# Mutations in a nanobody modelled against FAD assembly factor SdhE

The target was FAD assembly factor SdhE from Hyphomicrobiales.

Target sequence: MTSSQANLETARKRLTWRASHRGTRELDLVVGGFVRARATAMTVGEIAELEELLELPDDLLQAWLTKSAAVPPEQDSALLQDLLSYRP

Starting nanobody (VHH), numbered sequentially along the chain: QVQLQESGGGLVQAGGSLRLSCAASGITSDILVMAWYRQTPGKQRERIAIIIVEVGAKYVDSVKGRFTISRDDAKNTMYLQMNSLIPEDTAVYYCNLKTLDGDSIDEFWGRGTQVTVSS

This is the structural model for those sequences.
Amino acid sequence: MTSSQANLETARKRLTWRASHRGTRELDLVVGGFVRARATAMTVGEIAELEELLELPDDLLQAWLTKSAAVPPEQDSALLQDLLSYRP
Amino acid sequence: QVQLQESGGGLVQAGGSLRLSCAASGITSDILVMAWYRQTPGKQRERIAIIIVEVGAKYVDSVKGRFTISRDDAKNTMYLQMNSLIPEDTAVYYCNLKTLDGDSIDEFWGRGTQVTVSS
């Protein structure tokens, strides 16, 4: 395992922990489950993108998940749409 | 120690342009994110432009088409080109950097530079 691969693995574990500890059961299950399902295949770009999504307010993420608010085009992405369609 | 220094802010008339620079020193880790934020008094800091490694640049709708984020890796400097400025763009602008350092993602902020757009 190269040093870069070890860093990538560590980053995936950190991201998985953050995704699973959002503070509501619904977000922990959906977001944590989504990240865990992708963990072994994530690239550094996907990790960085997910880390940025997790910086958004949890109320906003929940509003998108429940479709009570629309995703602004500037925040939308293929990865976000995969998350919003994920069913644990 | 990573340090970020913004420059290029100032007073400009509406319709004008500014280029902000963010010089980074002390970087020893892989850069994941480079971003610009802005903040007006009494409001939360807003991310307006971001470069995500391997993904590219993204912008909030209010600046898309007017602002361009870019980077010069040889100088460890990122830029925000701001065109067609309007008074609503008046804010303190902050650069932001995230790096991957072993088992952590570290975040760094500049001190900010004031941009004032007069009508």
């Amino acid at each position: 395992m190269t040093s870069s691969q070890a860093n990538l693995e560590t980053a995936r574990k950190r991201l998985t922990w953050r995704a699973s500890h959002r503070g509501t059961r619904e977000l922990d299950l959906v977001v944590g489950g989504f990240v865990r399902a992708r963990a072994t295949a994530m690239t550094v770009g996907e990790i960085a993108e997910l880390e940025e999504l997790l910086e958004l307010p949890d109320d906003l993420l929940q509003a998108w998940l429940t479709k009570s608010a629309a995703v602004p085009p500037e925040q939308d992405s293929a990865l976000l749409q995969d998350l919003l369609s994920y069913r644990p | 120690q990573v340090q970020l220094q913004e420059s290029g802010g100032g007073l400009v008339q509406a319709g004008g342009s500014l280029r902000l620079s963010c010089a980074a020193s002390g970087i020893t880790s892989d850069i994941l994110v480079m971003a610009w934020y802005r903040q007006t008094p009494g409001k939360q800091r807003e991310r307006i432009a971001i470069i995500i490694v391997e993904v590219g640049a993204k912008y909030v709708d209010s600046v898309k088409g007017r602002f361009t984020i870019s980077r010069d890796d040889a100088k460890n400097t990122m830029y925000l080109q701001m065109n067609s400025l309007i008074p609503e763009d008046t804010a303190v602008y902050y650069c932001n950097l995230k790096t991957l350092d072993g088992d952590s993602i570290d975040e760094f902020w500049g001190r900010g530079t004031q941009v004032t757009v007069s009508s």

All structures and outcomes described here were computed, not measured in an assay.

## 1. V53L

This mutation lengthened Val53 in the binder's CDR2. The starting design, which served as the running best, could not be placed reliably on the target, so the valine had no assignable contacts. In the V53L variant, predicted binding was weaker than in the running best. Its placement was also uncertain, leaving no structural explanation, and Val53 was kept.

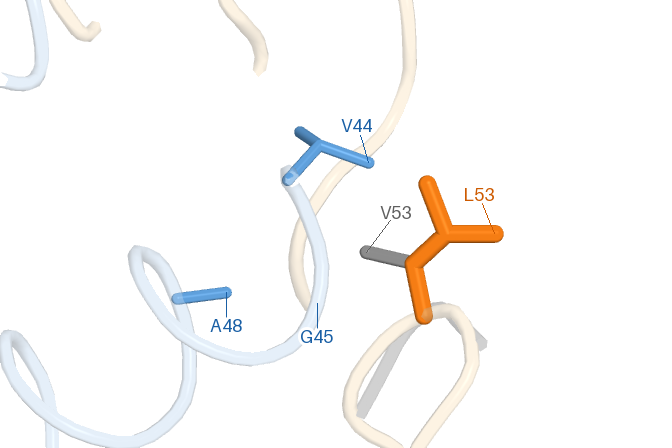
V53L near target Val44, Gly45 and Ala48, with the old side chain in gray, the new one in orange and target residues in blue. These views use one predicted model apiece and draw its polar contacts as dashes; the text follows the consensus of the predictions, so the two can differ.

## 2. K98R + E107R

Lys98 and Glu107 in the binder's CDR3, neither with assignable contacts, both became arginine. Our calculations indicated that K98R + E107R favored complex formation. The nanobody now adopted a defined position, with both arginines forming salt bridges to target Glu52 and Glu55, and Arg98 also resting against Glu55. Added positive charge probably suited this acidic helix, although the two contributions could not be separated. The variant became the running best.

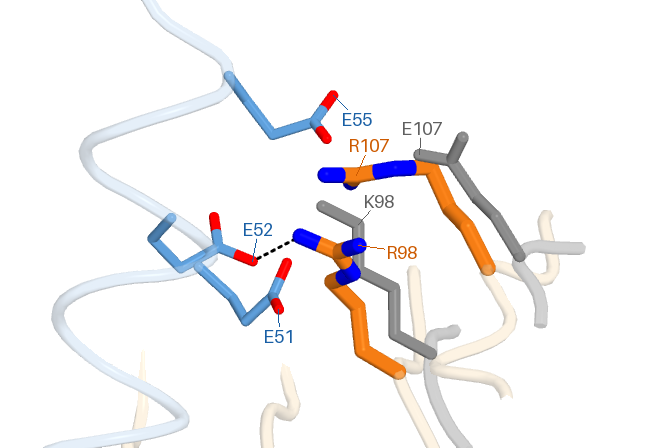
K98R + E107R beside target Glu51, Glu52 and Glu55.

## 3. T99V

Binder Thr99, in CDR3, had no persistent contact with the target. T99V was a predicted improvement on the running best and was carried forward. Val99 also lacked steady contacts, but binder Leu32 now met target Val44 and binder Ile105 met target Ala11, while both new arginines lost their bridges to target Glu55. Replacing a hydroxyl with a methyl group may have acted indirectly, by adjusting the loop.

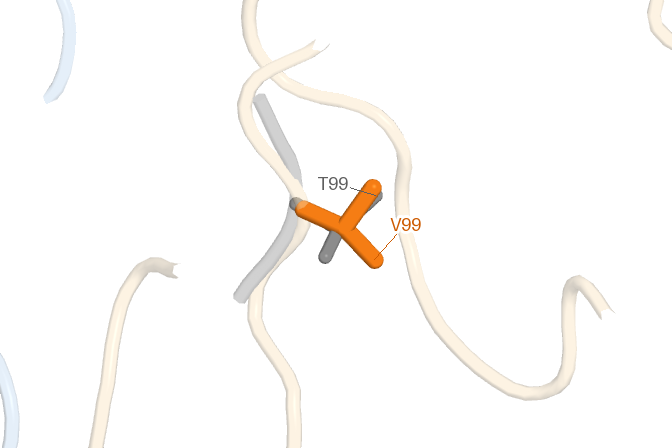
T99V, with no target residue close enough to be drawn.

## 4. R98I + I105Y

In the binder's CDR3, Arg98 formed salt bridges with target Glu51 and Glu52, close to the like-charged target Arg18. Binder Ile105 lay against target Ala11 and Glu51. The R98I + I105Y change was predicted to hurt binding and was discarded. Ile98 only grazed Glu52, whereas Tyr105 kept the isoleucine's contacts and added target Arg14. Loss of the charge pairs was the likelier cause, though neither mutation was tested alone.

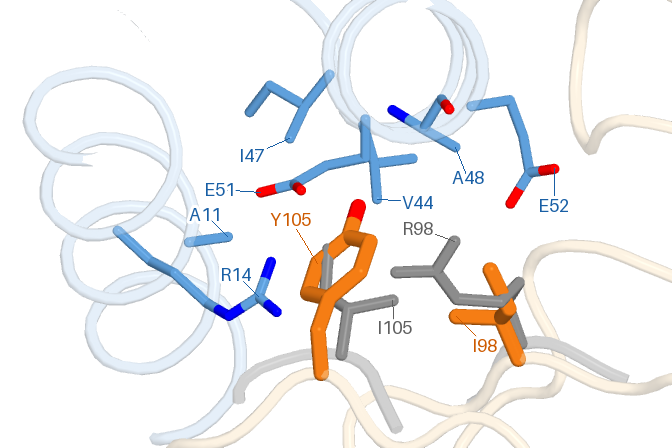
R98I + I105Y among target Ala11, Arg14, Glu51 and Glu52.

## 5. I50L + L100M

Binder Ile50, in CDR2, rested on target Glu52, and binder Leu100, in CDR3, covered target Asn7 and Leu8. Our model suggested that I50L + L100M hindered recognition of the target, and the pair was dropped. Leu50 scarcely reached Glu52, and Met100 retained only Asn7. Both arginines regained target Glu55, but contacts with target Val44, Glu74 and Asp76 disappeared. Even these conservative exchanges appeared to loosen the fit.

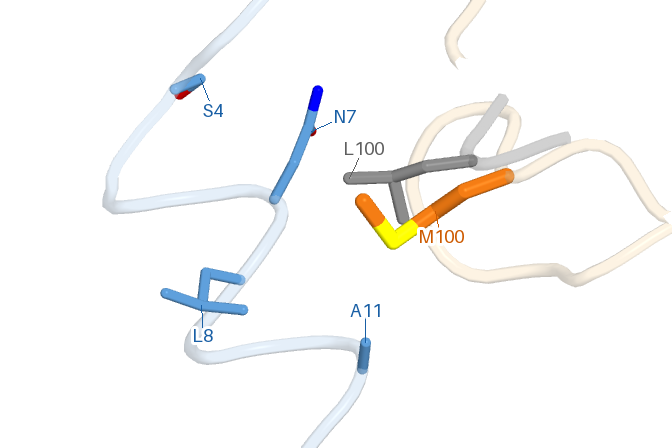
L100M near target Ser4, Asn7, Leu8 and Ala11.

## 6. V53L + L100F

Binder Val53 sat against target Val44, and binder Leu100 against target Asn7 and Leu8. In the V53L + L100F variant, modelled binding was weaker than in the running best, so neither mutation was kept. Leu53 had no lasting contact, and Phe100 shifted to target Ala6 and Leu8. Binder Glu54 and Val55 lost their hold on the target's Val44–Gly45 stretch, although the arginines again reached target Glu55. The extra bulk may have displaced CDR2.

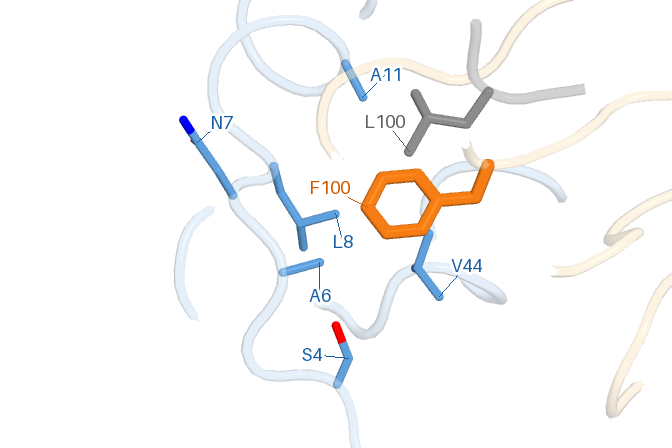
L100F near target Ala6, Asn7, Leu8 and Ala11.

## 7. V53L

V53L was made alone again, now in a design where binder Val53 touched target Val44. Our calculations indicated that it strongly disfavored complex formation, and it was rejected. The variant could no longer be placed reliably. With no accompanying mutation, the result suggested that this site accommodated the compact, β-branched valine much better than the longer leucine.

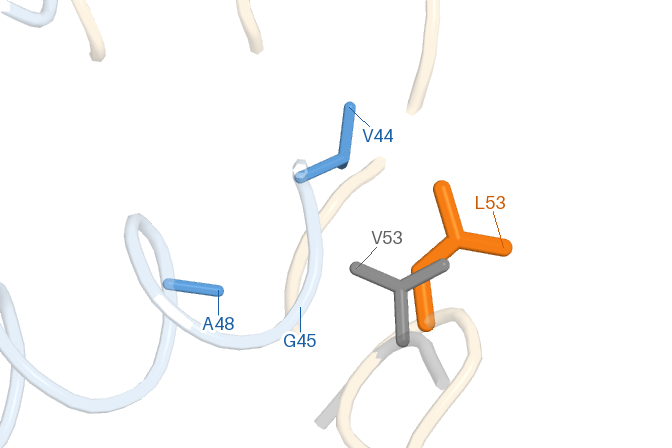
V53L beside target Val44, Gly45 and Ala48.

## 8. D103G

Asp103, in the binder's CDR3, leaned on target Thr10 and hydrogen-bonded through its backbone to target Arg14. D103G was computed to improve on the running best and replaced it. Gly103 kept the bond to Arg14 and added a backbone-to-backbone hydrogen bond with target Ala11. Removing the side chain probably let the loop turn more freely and approach the target's N-terminal helix.

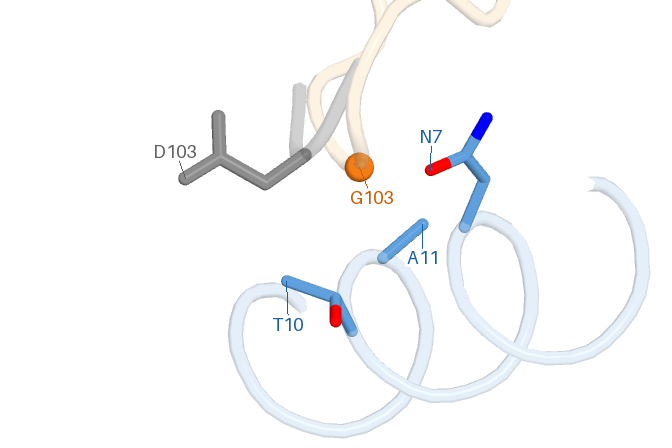
D103G near target Asn7, Thr10 and Ala11.

## 9. I50Y + G103N

Binder Ile50 contacted target Glu52, while the backbone of binder Gly103 bonded to target Ala11 and Arg14. The I50Y + G103N change was predicted to hurt binding severely and was not retained. Tyr50 found no stable partner, and Asn103 exchanged both hydrogen bonds for contact with target Thr10. Contacts with target Val44 and Glu74 and the bridge to Glu51 were lost, despite gains at Ala11 and Glu55. Either larger residue could have spoiled the fit.

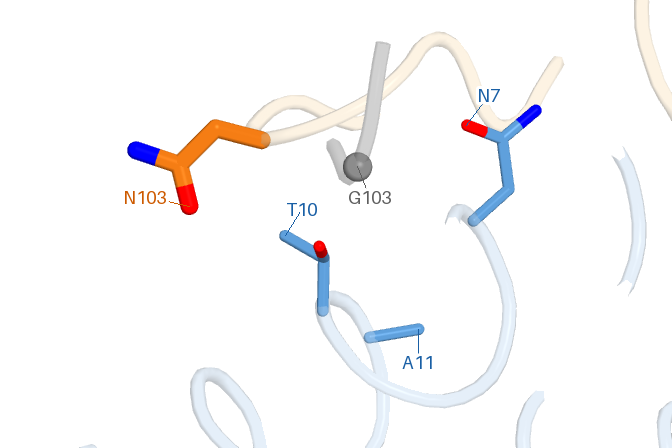
G103N near target Asn7, Thr10 and Ala11.

## 10. E54D + I105R

Binder Glu54, in CDR2, lay against target Val44 and Gly45 and hydrogen-bonded to the Gly45 backbone. Binder Ile105 touched target Ala11 and Glu51. Our model suggested that E54D + I105R enhanced recognition, and the variant became the running best.

The mutated residues' own contacts did not explain this: Asp54 only brushed its neighbors on the target, and Arg105 had no steady partner. Elsewhere, binder Arg98 settled against target Glu51 and bridged to Glu55, and binder Asp106 came to rest on target Arg14. Binder Leu32 and Leu100 released target Val44 and Leu8, respectively. A rearrangement favoring the charged contacts was plausible, but neither mutation could be credited individually.

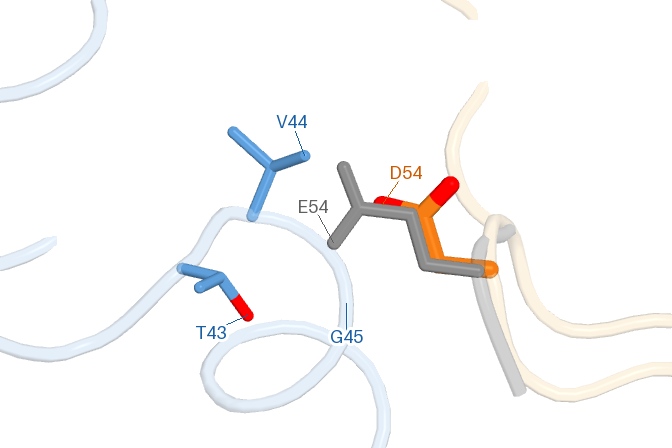
E54D beside target Thr43, Val44 and Gly45.

## 11. R98K + G103D

Binder Arg98 now bridged target Glu51, Glu52 and Glu55, whereas binder Gly103 made only marginal contact with target Arg14. In the R98K + G103D variant, the expected interaction was weaker than in the running best, which was kept. Lys98 bridged only Glu51, and Asp103 bonded to Arg14 through its backbone. Binder Asp106 lost its packing on Arg14 and its bridge to target Arg18. Lysine probably spanned the glutamates less well than arginine's broad guanidinium group, although undoing the favorable D103G may also have contributed.

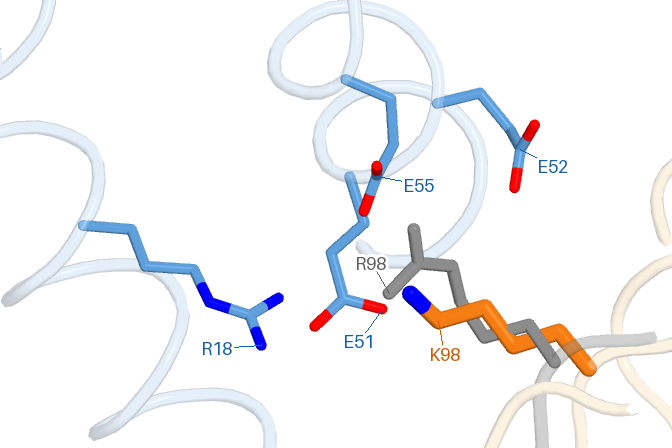
R98K among target Arg18, Glu51, Glu52 and Glu55.

## 12. R98K + R107N

Binder Arg98 engaged the three target glutamates, and binder Arg107 lay against Glu55 in a salt bridge. Our calculations indicated that R98K + R107N strongly disfavored complex formation, and it was set aside. Lys98 bridged Glu52 and Glu55 but not Glu51, and Asn107 had no consistent contact. Binder Asp106 again lost its bridge to target Arg18, while binder Lys58 switched from target Asp76 to Glu49. Removing both arginines seemed to unsettle the wider charge network.

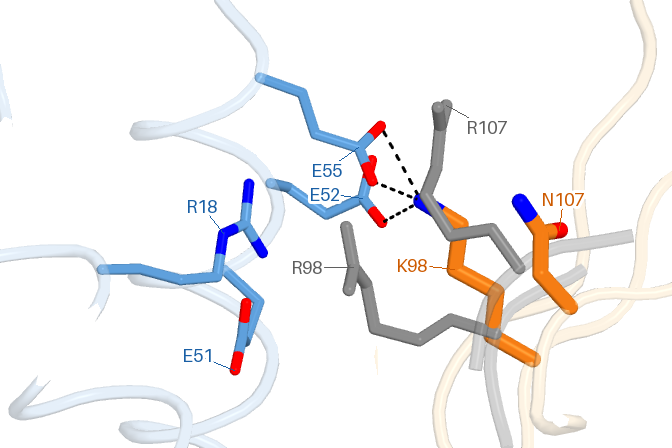
R98K + R107N near target Arg18, Glu51, Glu52 and Glu55.

## 13. I52T + L100R

Binder Ile52, in CDR2, packed against target Ala48 and Glu49, and binder Leu100 against target Asn7. I52T + L100R was predicted to be a large regression from the running best and was discarded. No dependable binding geometry remained. Threonine would offer less nonpolar surface to Ala48, and arginine would bring charge to a site previously filled by leucine; either could have been responsible.

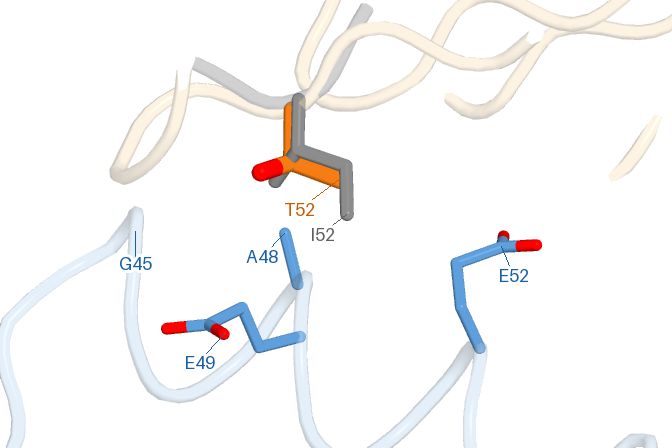
I52T, laid onto the earlier design's pose, near target Gly45, Ala48, Glu49 and Glu52.

## 14. D106R

Asp106, in the binder's CDR3, formed salt bridges with target Arg14 and Arg18, despite lying near target Glu51. The D106R change was computed to hurt binding, so the aspartate stayed. Arg106 made no sustained contact, and the bridges from binder Arg98 to target Glu51 and binder Arg107 to target Glu55 were lost. New contacts with target Leu8, Val44 and Gly45 did not compensate. The reversal probably replaced attraction to the two target arginines with repulsion.

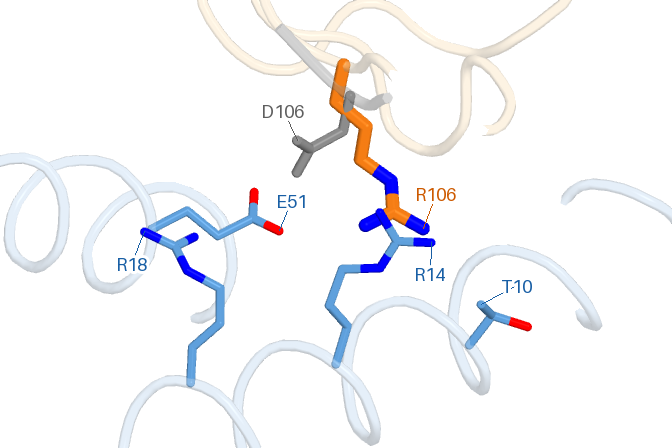
D106R near target Thr10, Arg14, Arg18 and Glu51.

## 15. D101S

Binder Asp101, in CDR3, touched target Asn7. Our model suggested that D101S had little effect on recognition, and the running best was unchanged. The Ser101 backbone bonded to target Arg14, and the backbones of binder Leu100 and Gly102 bonded to Asn7, while binder Val55 lost target Glu49. These changes may have offset one another, and the negative charge appeared dispensable.

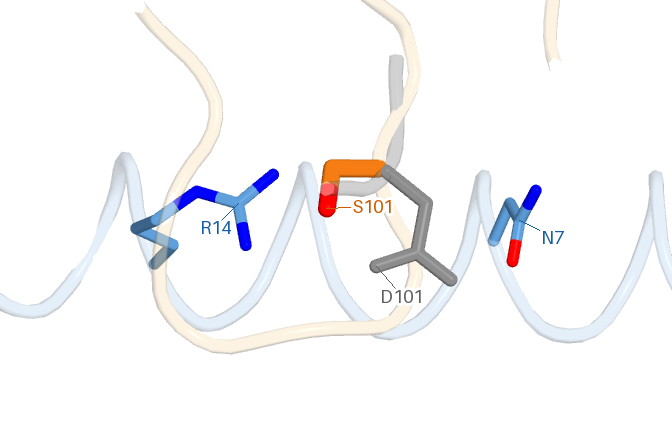
D101S near target Asn7 and Arg14.

## 16. V53N + K58Y

In the binder's CDR2, Val53 contacted target Val44, and Lys58 hydrogen-bonded to the backbone of Asp76 in a target loop. In the V53N + K58Y variant, predicted binding was far weaker than in the running best, and both mutations were rejected. The model gave no reliable placement. Asparagine put a polar group at a nonpolar contact, and tyrosine removed a flexible, positive hydrogen-bond donor, but their effects were not separable.

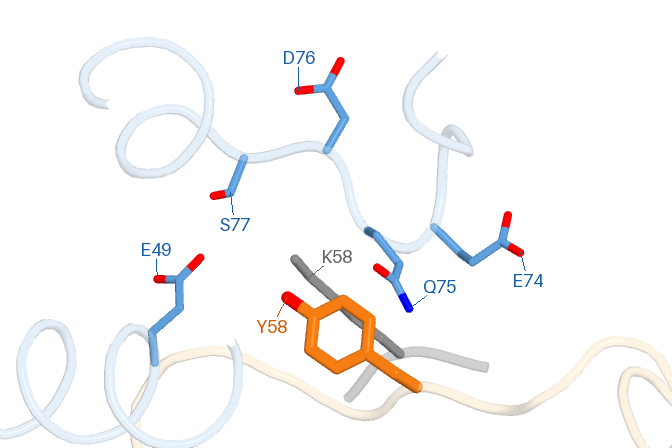
K58Y near target Glu49, Glu74, Gln75, Asp76 and Ser77.

## The final design and what the predictions favored

The best design overall was variant 10, carrying E54D + K98R + T99V + D103G + I105R + E107R. It was predicted to bind far better than the starting nanobody, with a confidently modelled interface.

Final sequence: QVQLQESGGGLVQAGGSLRLSCAASGITSDILVMAWYRQTPGKQRERIAIIIVDVGAKYVDSVKGRFTISRDDAKNTMYLQMNSLIPEDTAVYYCNLRVLDGGSRDRFWGRGTQVTVSS

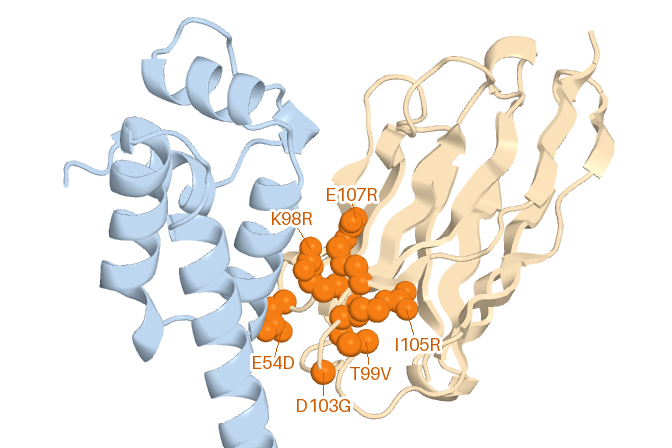
The whole final complex, with the target in pale blue, the binder in pale orange and side chains that differ from the start as orange spheres.

The predictions favored a CDR3 matched to two oppositely charged patches. Binder Arg98 and Arg107 engaged the target's Glu51, Glu52 and Glu55 cluster, supported by framework Arg47 at Glu52, while binder Asp106 paired with target Arg14 and Arg18. Glycine at binder position 103 and valine at 99 were each favored individually, probably through loop shape. Position 101 accepted aspartate or serine, and Asp54 and Arg105 were supported only as a pair.

The remaining interface relied largely on closely fitted aliphatic side chains. Binder Leu32, Val33, Ile50, Ile52, Val53 and Val55 covered the target helix from Val44 to Glu52, and binder Leu100 met target Asn7. Binder Lys58 and Val60 reached target Asp76 and Glu74, respectively.

The clearest changes to avoid were leucine at binder position 53 and arginine at 106, each disfavored on its own. On the weaker evidence of paired mutations, the predictions also argued against giving up arginine at 98 or 107, and against replacing Ile50, Ile52, Lys58 or Leu100.